Mutating a nanobody against a gammaproteobacterial Hpt domain

The target is an Hpt domain-containing protein from Gammaproteobacteria.

Target sequence: MIMGNNNSVDVSGTVATGSGALLMQGLARVDGINPEFASRLFDLFVEDSYERLQRIEDRLEAGDTHGAWRQVHALKSGCMQIGASAMTRCGDILSAALAADSVDLARAALLRLWQVFRDSQQRF

Starting nanobody, numbered sequentially along the chain: QVQLQESGGGLVQPGGSLRLSCAASGSTFSSYIYGWYRQPPGKQREWVATILRFGLTNYADSVKGRFAISRDNAKNTVYLQMNDLKPEDTAVYYCNAGSSTGDSWGQGTQVTVSS

The predicted pose of the binder on its target:
Amino acid sequence: MIMGNNNSVDVSGTVATGSGALLMQGLARVDGINPEFASRLFDLFVEDSYERLQRIEDRLEAGDTHGAWRQVHALKSGCMQIGASAMTRCGDILSAALAADSVDLARAALLRLWQVFRDSQQRF
Amino acid sequence: QVQLQESGGGLVQPGGSLRLSCAASGSTFSSYIYGWYRQPPGKQREWVATILRFGLTNYADSVKGRFAISRDNAKNTVYLQMNDLKPEDTAVYYCNAGSSTGDSWGQGTQVTVSS
């Protein structure tokens, strides 16, 4: 369970610690993964997720709910691998809305997924 | 690398309004998602609002119904209209541009809500 979305922690510099820092801490505790490698995995996850979210948005705006659904499934795979369970849950809701061809629900779910992703992006 | 410059901050009485502007330069404006964050005195920076490329918006619960984010792709500018301002809205407000390789941040603009 992801906890600690509280931004009350004071850190050096101008950026507060977000849920991205919690994900990196979890990765760094996995056997065989050092902090530097965990940071690289996180960066790749962020880059890939951002591009897929934009593709999902593009497909949905073009009326291609099946194309959007395929991109959601690819995104969910990465989220599960890195342990981003909040994003995985939002992805499940979005996937269900797309499978039901419910555009209004898909838009609402996509907006929430972007919000959770942006929070997960915050490292400091 | 997009560069961001906020403006429009200032001192305002409770219940008042301000409009913040964020001018973007040095990169393709339309490819970014934009947001506003704020840092209240003595507190951590917190998320305020986000706007996607096609205009979908989301807000923190504390500002929902009072603040409105918008973007003007022709002017490369993001706005935050703040209405019914309260003392707890006092903060340095930061514009943010999110990309696949990371975030760009402005220098911030001070908003002070005080009688």
């Amino acid at each position: 369970m992801i906890m600690g979305n509280n931004n009350s922690v004071d850190v050096s510099g101008t950026v507060a610690t977000g849920s991205g820092a919690l994900l990196m801490q979890g990765l760094a505790r996995v056997d065989g993964i050092n902090p530097e490698f965990a940071s690289r995995l996180f960066d790749l996850f962020v880059e890939d997720s951002y591009e897929r979210l934009q593709r999902i948005e593009d497909r949905l705006e073009a009326g291609d709910t099946h194309g959007a659904w395929r991109q959601v499934h690819a995104l969910k795979s990465g989220c599960m691998q890195i342990g981003a369970s909040a994003m995985t849950r939002c992805g499940d809701i979005l996937s269900a809305a797309l499978a039901a061809d419910s555009v209004d629900l898909a838009r609402a779910a996509l907006l929430r997924l972007w919000q959770v992703f942006r929070d997960s992006q915050q490292r400091f | 690398q997009v560069q961001l410059q906020e403006s429009g901050g200032g001192l305002v009485q409770p219940g008042g309004s301000l409009r913040l502007s964020c001018a973007a330069s040095g990169s393709t404006f339309s490819s970014y998602i934009y947001g506003w964050y704020r840092q209240p005195p003595g507190k951590q920076r917190e998320w305020v609002a986000t706007i996607l490329r096609f205009g979908l918006t989301n807000y923190a619960d504390s500002v929902k119904g009072r603040f409105a984010i918008s973007r003007d792709n022709a002017k490369n500018t993001v706005y935050l209209q703040m209405n019914d301002l309260k003392p707890e809205d006092t903060a340095v407000y930061y514009c943010n541009a999110g990309s696949s390789t990371g975030d760009s941040w402005g220098q911030g603009t001070q908003v002070t809500v005080s009688s």

The structures and binding effects described here may be plausible, but all are computed and none is measured.

The first variant combines Ile33Pro in the binder's CDR1 with Phe54Arg in CDR2. Neither original residue has known contacts, because the starting design, our initial template, cannot be placed reliably on the target. The pair is predicted to be deleterious. Placement remains uncertain, leaving no structural explanation, and the template is kept.

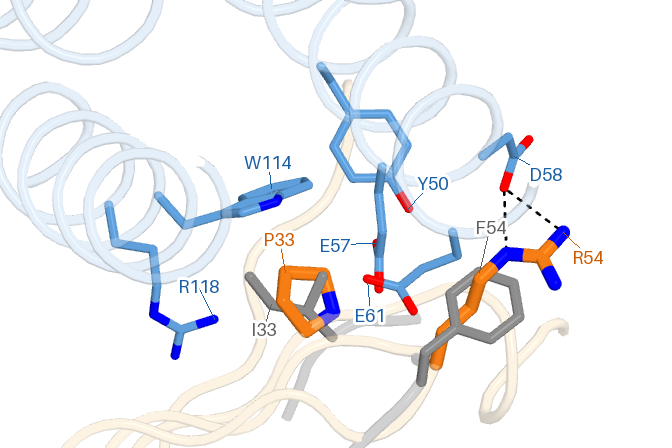
Ile33Pro and Phe54Arg, with old side chains in gray, new ones in orange, and target residues including Tyr50, Asp58 and Trp114 in blue. The close-ups each come from a single predicted structure, whose polar contacts are dashed; only those that persist from model to model count as bonds in the text.

Leu52Gln puts a polar amide in place of a CDR2 leucine whose partners are likewise unknown. Predicted binding is reduced. With no dependable model of either complex, the cause is open, and the leucine stays.

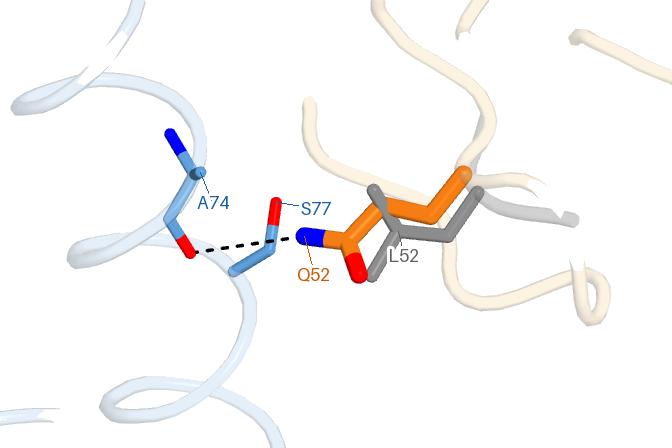
Leu52Gln with target Ala74 and Ser77, the old binder overlaid on the new pose.

Ile33Pro now returns alongside Gly98His in CDR3, again replacing residues with no established contacts. This combination is predicted to boost binding and becomes the template. A defined interface appears, in which Pro33 rests against target Trp114. His98 packs against target Trp114, Phe117 and Arg118 and hydrogen-bonds to target Gln121, while its backbone bonds to target Tyr50. Both new rings may help cover this aromatic patch, but their contributions cannot be separated.

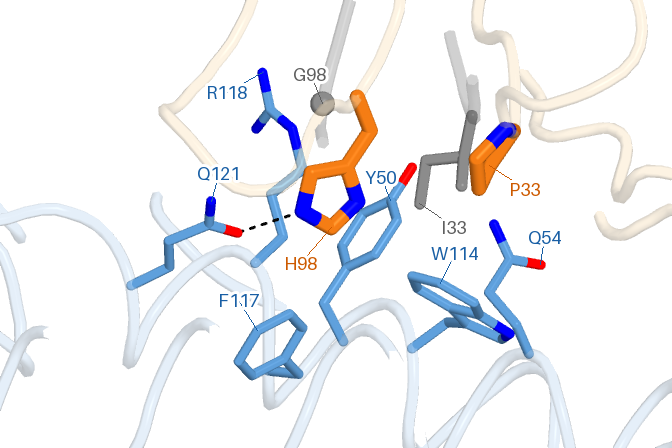
Gly98His and Ile33Pro with target Tyr50, Trp114, Phe117, Arg118 and Gln121.

Next, Phe54Arg is made alone. The binder's phenylalanine lies against target Glu57, Asp58 and Glu61, with a backbone hydrogen bond to Glu57. The mutation is predicted to be beneficial and is carried forward. Arginine keeps the backbone bond and adds a salt bridge to Asp58. Nearby, binder Leu56 gains contact with the two glutamates, though binder Arg53 loses its bonds to target Gln54. An acidic surface probably prefers a side chain that can donate hydrogen bonds. This mutation belonged to the first, rejected pair, so a verdict on a pair need not hold for each member in another background.

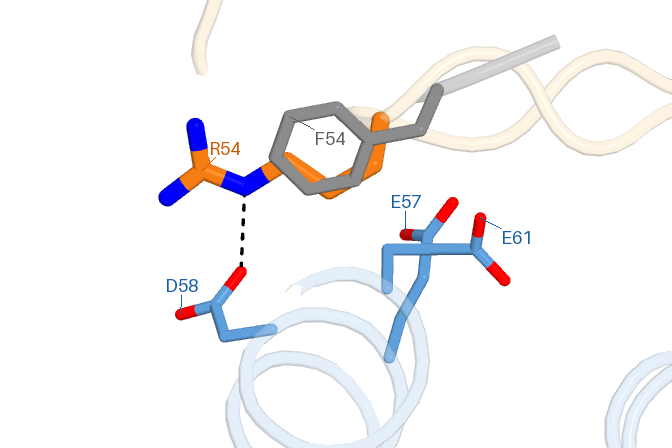
Phe54Arg with target Glu57, Asp58 and Glu61.

His98Asn shortens a binder residue that now touches target Trp114, Phe117, Arg118 and Gln121 and hydrogen-bonds to the last two. Predicted binding improves, and Asn98 enters the template. It retains the backbone bond to target Tyr50, the bond to Gln121 and the packing on Trp114 and Arg118, but no longer reaches Phe117. Binder Ser100 also settles against target Glu47. A smaller residue may let CDR3 seat more comfortably, even though it touches less.

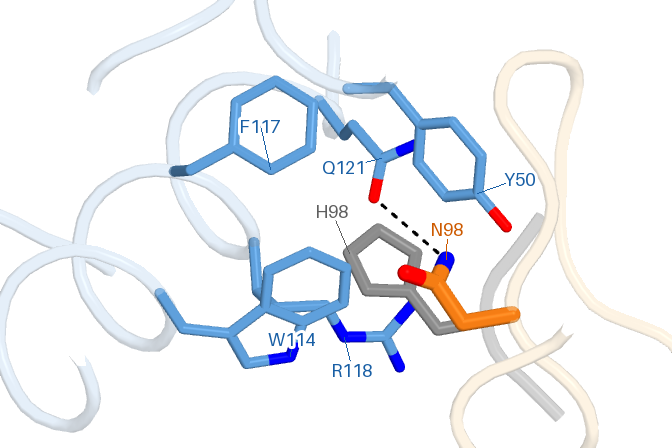
His98Asn with target Tyr50, Trp114, Phe117, Arg118 and Gln121.

Asn98Ala and Ser100Gly trim CDR3 further. The asparagine makes the contacts just described, and the serine lies against target Glu47 and Tyr50. Together they are predicted to boost binding, giving a new template. Ala98 keeps only the backbone bond to Tyr50 and the packing on Trp114, and Gly100 merely grazes the target. Binder Thr101 now meets Glu47, while binder Ser31 loses a backbone bond to target Gln54. Less bulk or more flexibility may suit the loop, but neither mutation can be credited alone.

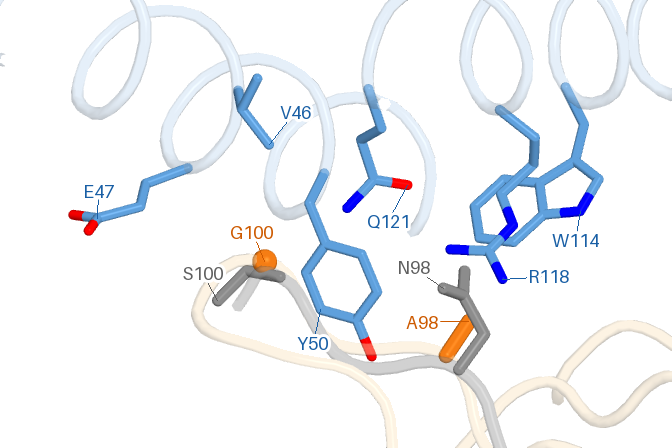
Asn98Ala and Ser100Gly with target Val46, Glu47, Tyr50, Trp114, Arg118 and Gln121.

In CDR1, Ser31Thr adds a methyl group to a serine that only brushes target Tyr50. The effect is predicted to be neutral, so the template is unchanged. Thr31 makes a backbone hydrogen bond to target Gln54, which seems to count for little.

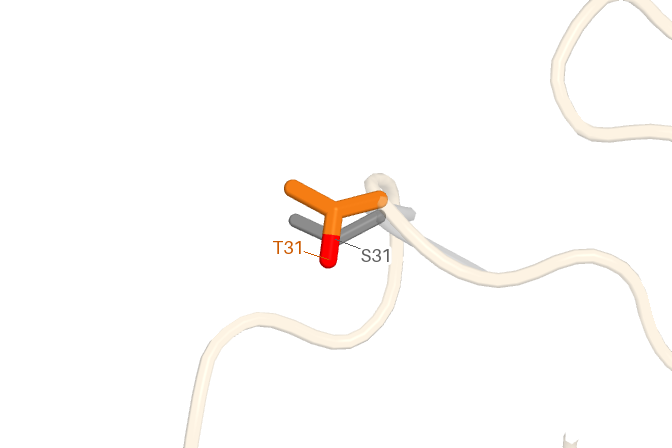
Ser31Thr, with no target residue close enough to be drawn.

Ala98Val enlarges the binder residue that sits on target Trp114 and bonds through its backbone to target Tyr50. Predicted binding is essentially unchanged, and alanine is retained. Valine adds packing on Tyr50 and target Arg118, but binder Asn96 loses its hydrogen bond to Arg118 and binder Leu52 loses touch with target Leu110. Gains and losses may cancel.

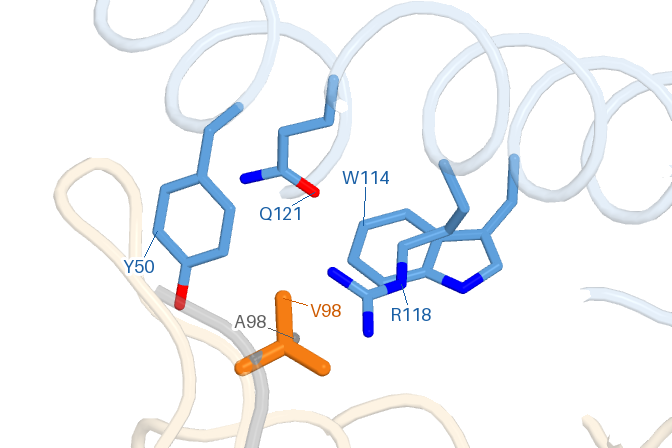
Ala98Val with target Tyr50, Trp114, Arg118 and Gln121.

Ser31Ile puts a larger, nonpolar group where the binder's serine has only glancing contact with target Tyr50. It is predicted to be strongly deleterious and is discarded. The complex can no longer be modelled with confidence. Since threonine is tolerated, size or loss of the hydroxyl may disturb CDR1, but the sparse contacts do not explain so large an effect.

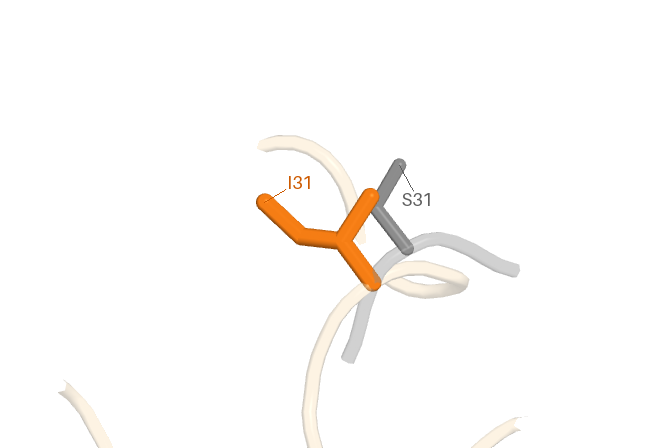
Ser31Ile, with no target residue near enough to appear.

Arg54Val and Leu56His alter CDR2 together. The arginine lies along the acidic patch and forms the salt bridge to target Asp58, and the leucine packs against target Glu57, Arg107 and Leu111. Predicted binding falls sharply, and the template stands. No reliable pose remains. Valine cannot bond to Asp58 with its side chain, and histidine is a more polar neighbor for Leu111, so either could be responsible.

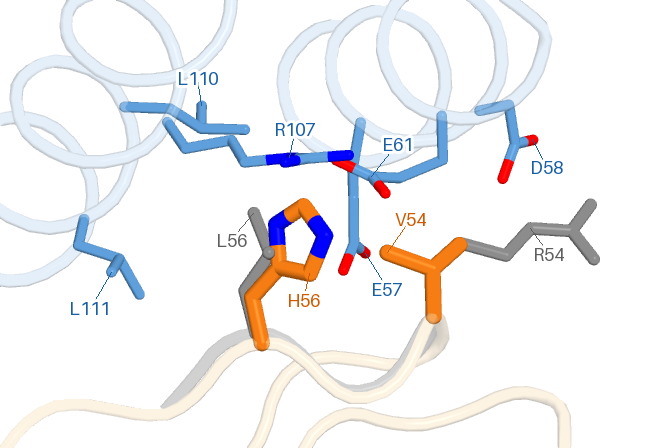
Arg54Val and Leu56His overlaid on the template's pose, with target Glu57, Asp58, Glu61, Arg107 and Leu111.

Another pair joins Leu52Arg to Ser99Val. Binder Leu52 nestles among target Glu57, Leu110, Leu111 and Trp114, while binder Ser99 bonds through its backbone to target Gln121. The variant is predicted to diminish binding greatly and is set aside. Its placement is uncertain. A charge in the leucine's largely nonpolar niche is a likely cause, although this variant cannot exclude a role for the valine.

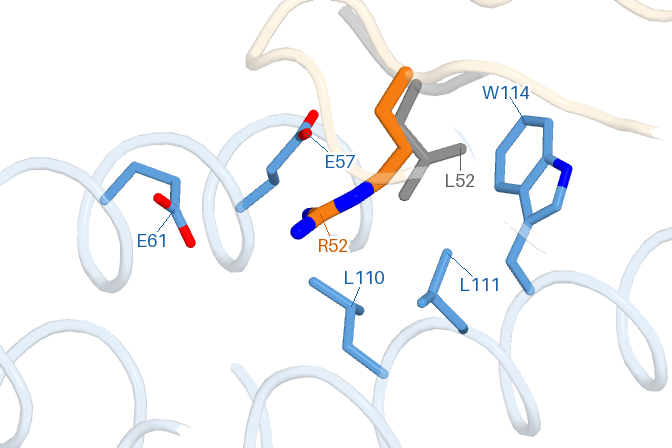
Leu52Arg overlaid on the template's pose, with target Glu57, Leu110, Leu111 and Trp114.

Gly100Lys adds a long, positive side chain where CDR3 skims target Val46, Glu47, Tyr50 and Gln121. The prediction is neutral, and glycine remains. Lysine packs along Glu47 and Tyr50 and forms a salt bridge to target Glu51, and binder Arg53 regains its bonds to target Gln54. However, binder Tyr37 loses its hydrogen bond to target Arg118, and binder Thr101 leaves Glu47. These losses may offset the new salt bridge.

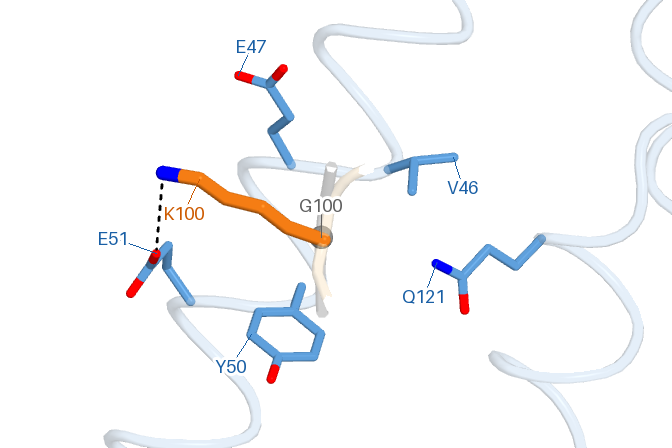
Gly100Lys with target Val46, Glu47, Tyr50, Glu51 and Gln121.

Leu56Arg replaces the binder leucine that touches target Glu57, Arg107 and Leu111. Predicted binding is severely reduced, so the leucine is kept. The model no longer settles on a pose. Although Glu57 offers an opposite charge, arginine would also approach Arg107 and remove a hydrophobic partner from Leu111, which probably matters more.

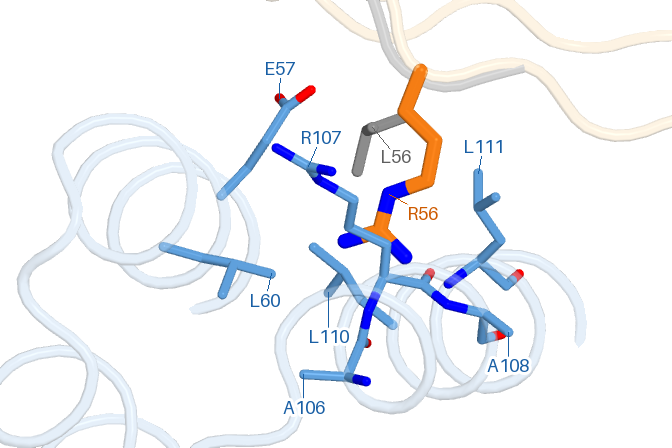
Leu56Arg overlaid on the template's pose, with target Glu57, Arg107, Leu110 and Leu111.

Leu56Ser shrinks that same leucine, while Asp103Asn neutralizes a CDR3 residue that forms a salt bridge with target Arg118. This pair is predicted to be highly deleterious and is not adopted. The binder has no dependable placement. Lost hydrophobic packing and lost charge pairing are both plausible causes, and the variant does not distinguish them.

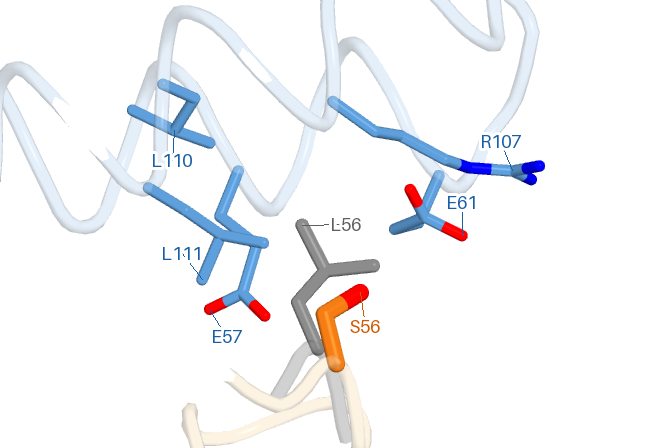
Leu56Ser overlaid on the template's pose, with target Glu57, Glu61, Arg107, Leu110 and Leu111.

Leu56Ser is then paired with Ala98Asp, changing the binder residues that pack on target Leu111 and Trp114, respectively. A large drop in binding is predicted, and the template holds. Again the pose is unresolved. Aspartate may be costly to bury beside tryptophan, but the serine could suffice, as every variant with a polar residue at binder position 56 fares badly.

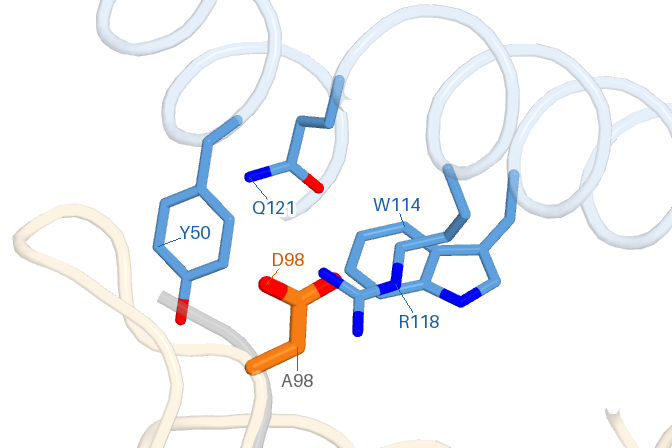
Ala98Asp overlaid on the template's pose, with target Tyr50, Trp114, Arg118 and Gln121.

Thr50Ile enlarges a CDR2 threonine that packs against target Trp114. The mutation is predicted to diminish binding markedly and is dropped. The binder shifts, and Ile50 finds no stable contact. Binder Trp47, Leu52 and Leu56 lose their packing on target Gln115, Leu110 and Glu57, respectively. Isoleucine might seem a natural partner for tryptophan, but there appears to be too little room for it.

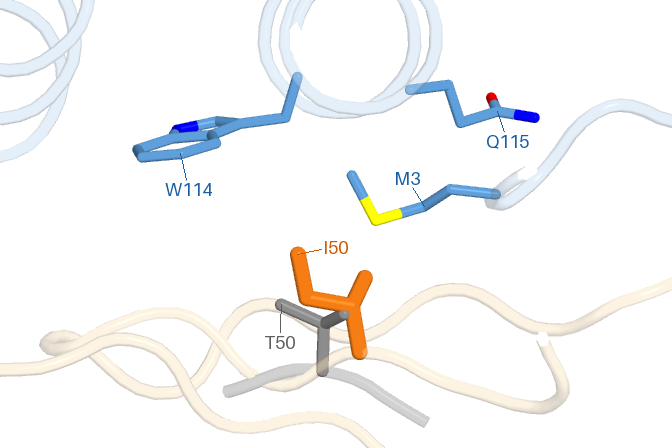
Thr50Ile with target Met3, Trp114 and Gln115.

Leu52Arg is now made by itself, removing the binder leucine cradled by target Glu57, Leu110, Leu111 and Trp114. Predicted binding is greatly reduced, and the template is retained. No trustworthy pose survives, so this mutation is damaging even without Ser99Val. The site probably needs a nonpolar residue, which also fits the earlier result for glutamine.

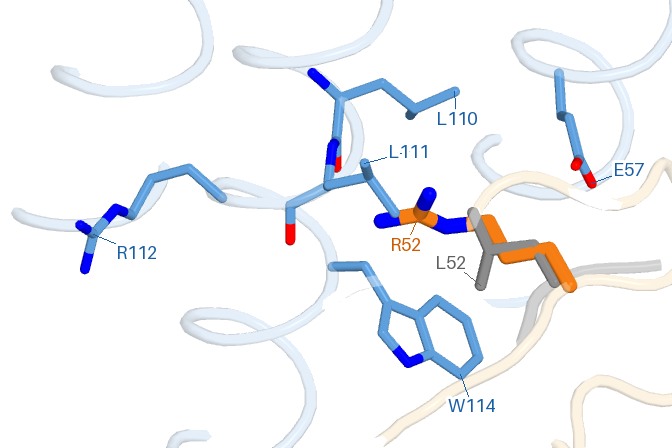
Leu52Arg overlaid on the template's pose, with target Glu57, Leu110, Leu111, Arg112 and Trp114.

Gly100Leu places a hydrophobic side chain at the CDR3 position that lightly touches target Val46, Glu47, Tyr50 and Gln121. It is predicted to be deleterious, and glycine stays. Leucine packs on the first three, but, as with lysine, binder Tyr37 loses its bond to target Arg118 and binder Thr101 leaves Glu47. Leucine seems to pay the same price for bulk without a compensating salt bridge.

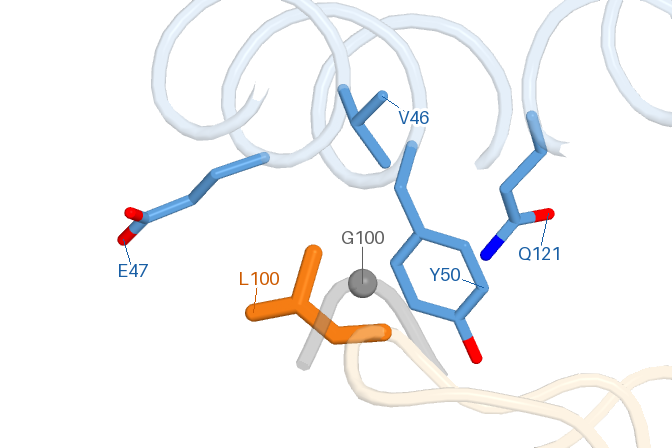
Gly100Leu with target Val46, Glu47, Tyr50 and Gln121.

Arg54Tyr exchanges the binder arginine that spans target Glu57, Asp58 and Glu61 and pairs with Asp58. Binding is predicted to stay about the same, and the template is not replaced. The pose shifts, and tyrosine covers the same residues while hydrogen-bonding to Asp58. Binder Arg53 gains a salt bridge to Glu57, whereas binder Leu56 and Asn58 lose some packing. Together with the phenylalanine result, this suggests that a hydrogen-bond donor can serve here without being charged.

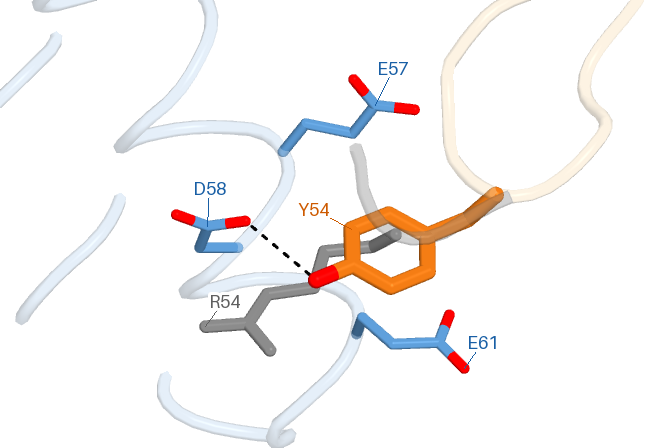
Arg54Tyr with target Glu57, Asp58 and Glu61.

The best design overall is therefore the template carrying Ile33Pro, Phe54Arg, Gly98Ala and Ser100Gly. Its predicted binding is far better than that of the starting nanobody, and its interface is modelled with confidence.

Final sequence: QVQLQESGGGLVQPGGSLRLSCAASGSTFSSYPYGWYRQPPGKQREWVATILRRGLTNYADSVKGRFAISRDNAKNTVYLQMNDLKPEDTAVYYCNAASGTGDSWGQGTQVTVSS

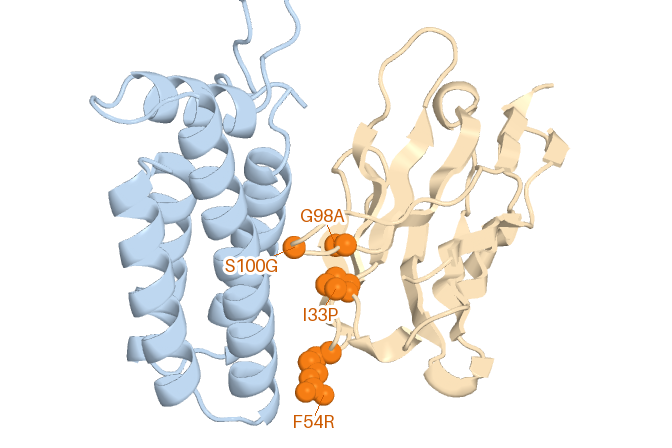
The final complex, with the target pale blue, the binder pale orange and the side chains that differ from the start as orange spheres.

The predictions favor a binder that fits closely over the target's helical patch of Tyr50, Leu110, Leu111 and Trp114. Compact residues surround Trp114: proline at binder position 33, threonine at 50, and alanine or valine at 98. Leucines at binder positions 52 and 56 cover the hydrophobic surface alongside. At the target's acidic edge, binder position 54 does best with a donor for Asp58, either arginine or tyrosine. Target Arg118 is met by binder Tyr37, Asn96 and Asp103, though none of these is tested alone, and the CDR3 backbone bonds to target Tyr50 and Gln121. Binder position 100 accepts glycine or lysine, and position 31 serine or threonine. The predictions disfavor polar or charged residues at binder positions 52 and 56, isoleucine at 31 or 50, and leucine at 100. Throughout, added contacts appear to be worth little when they displace existing ones.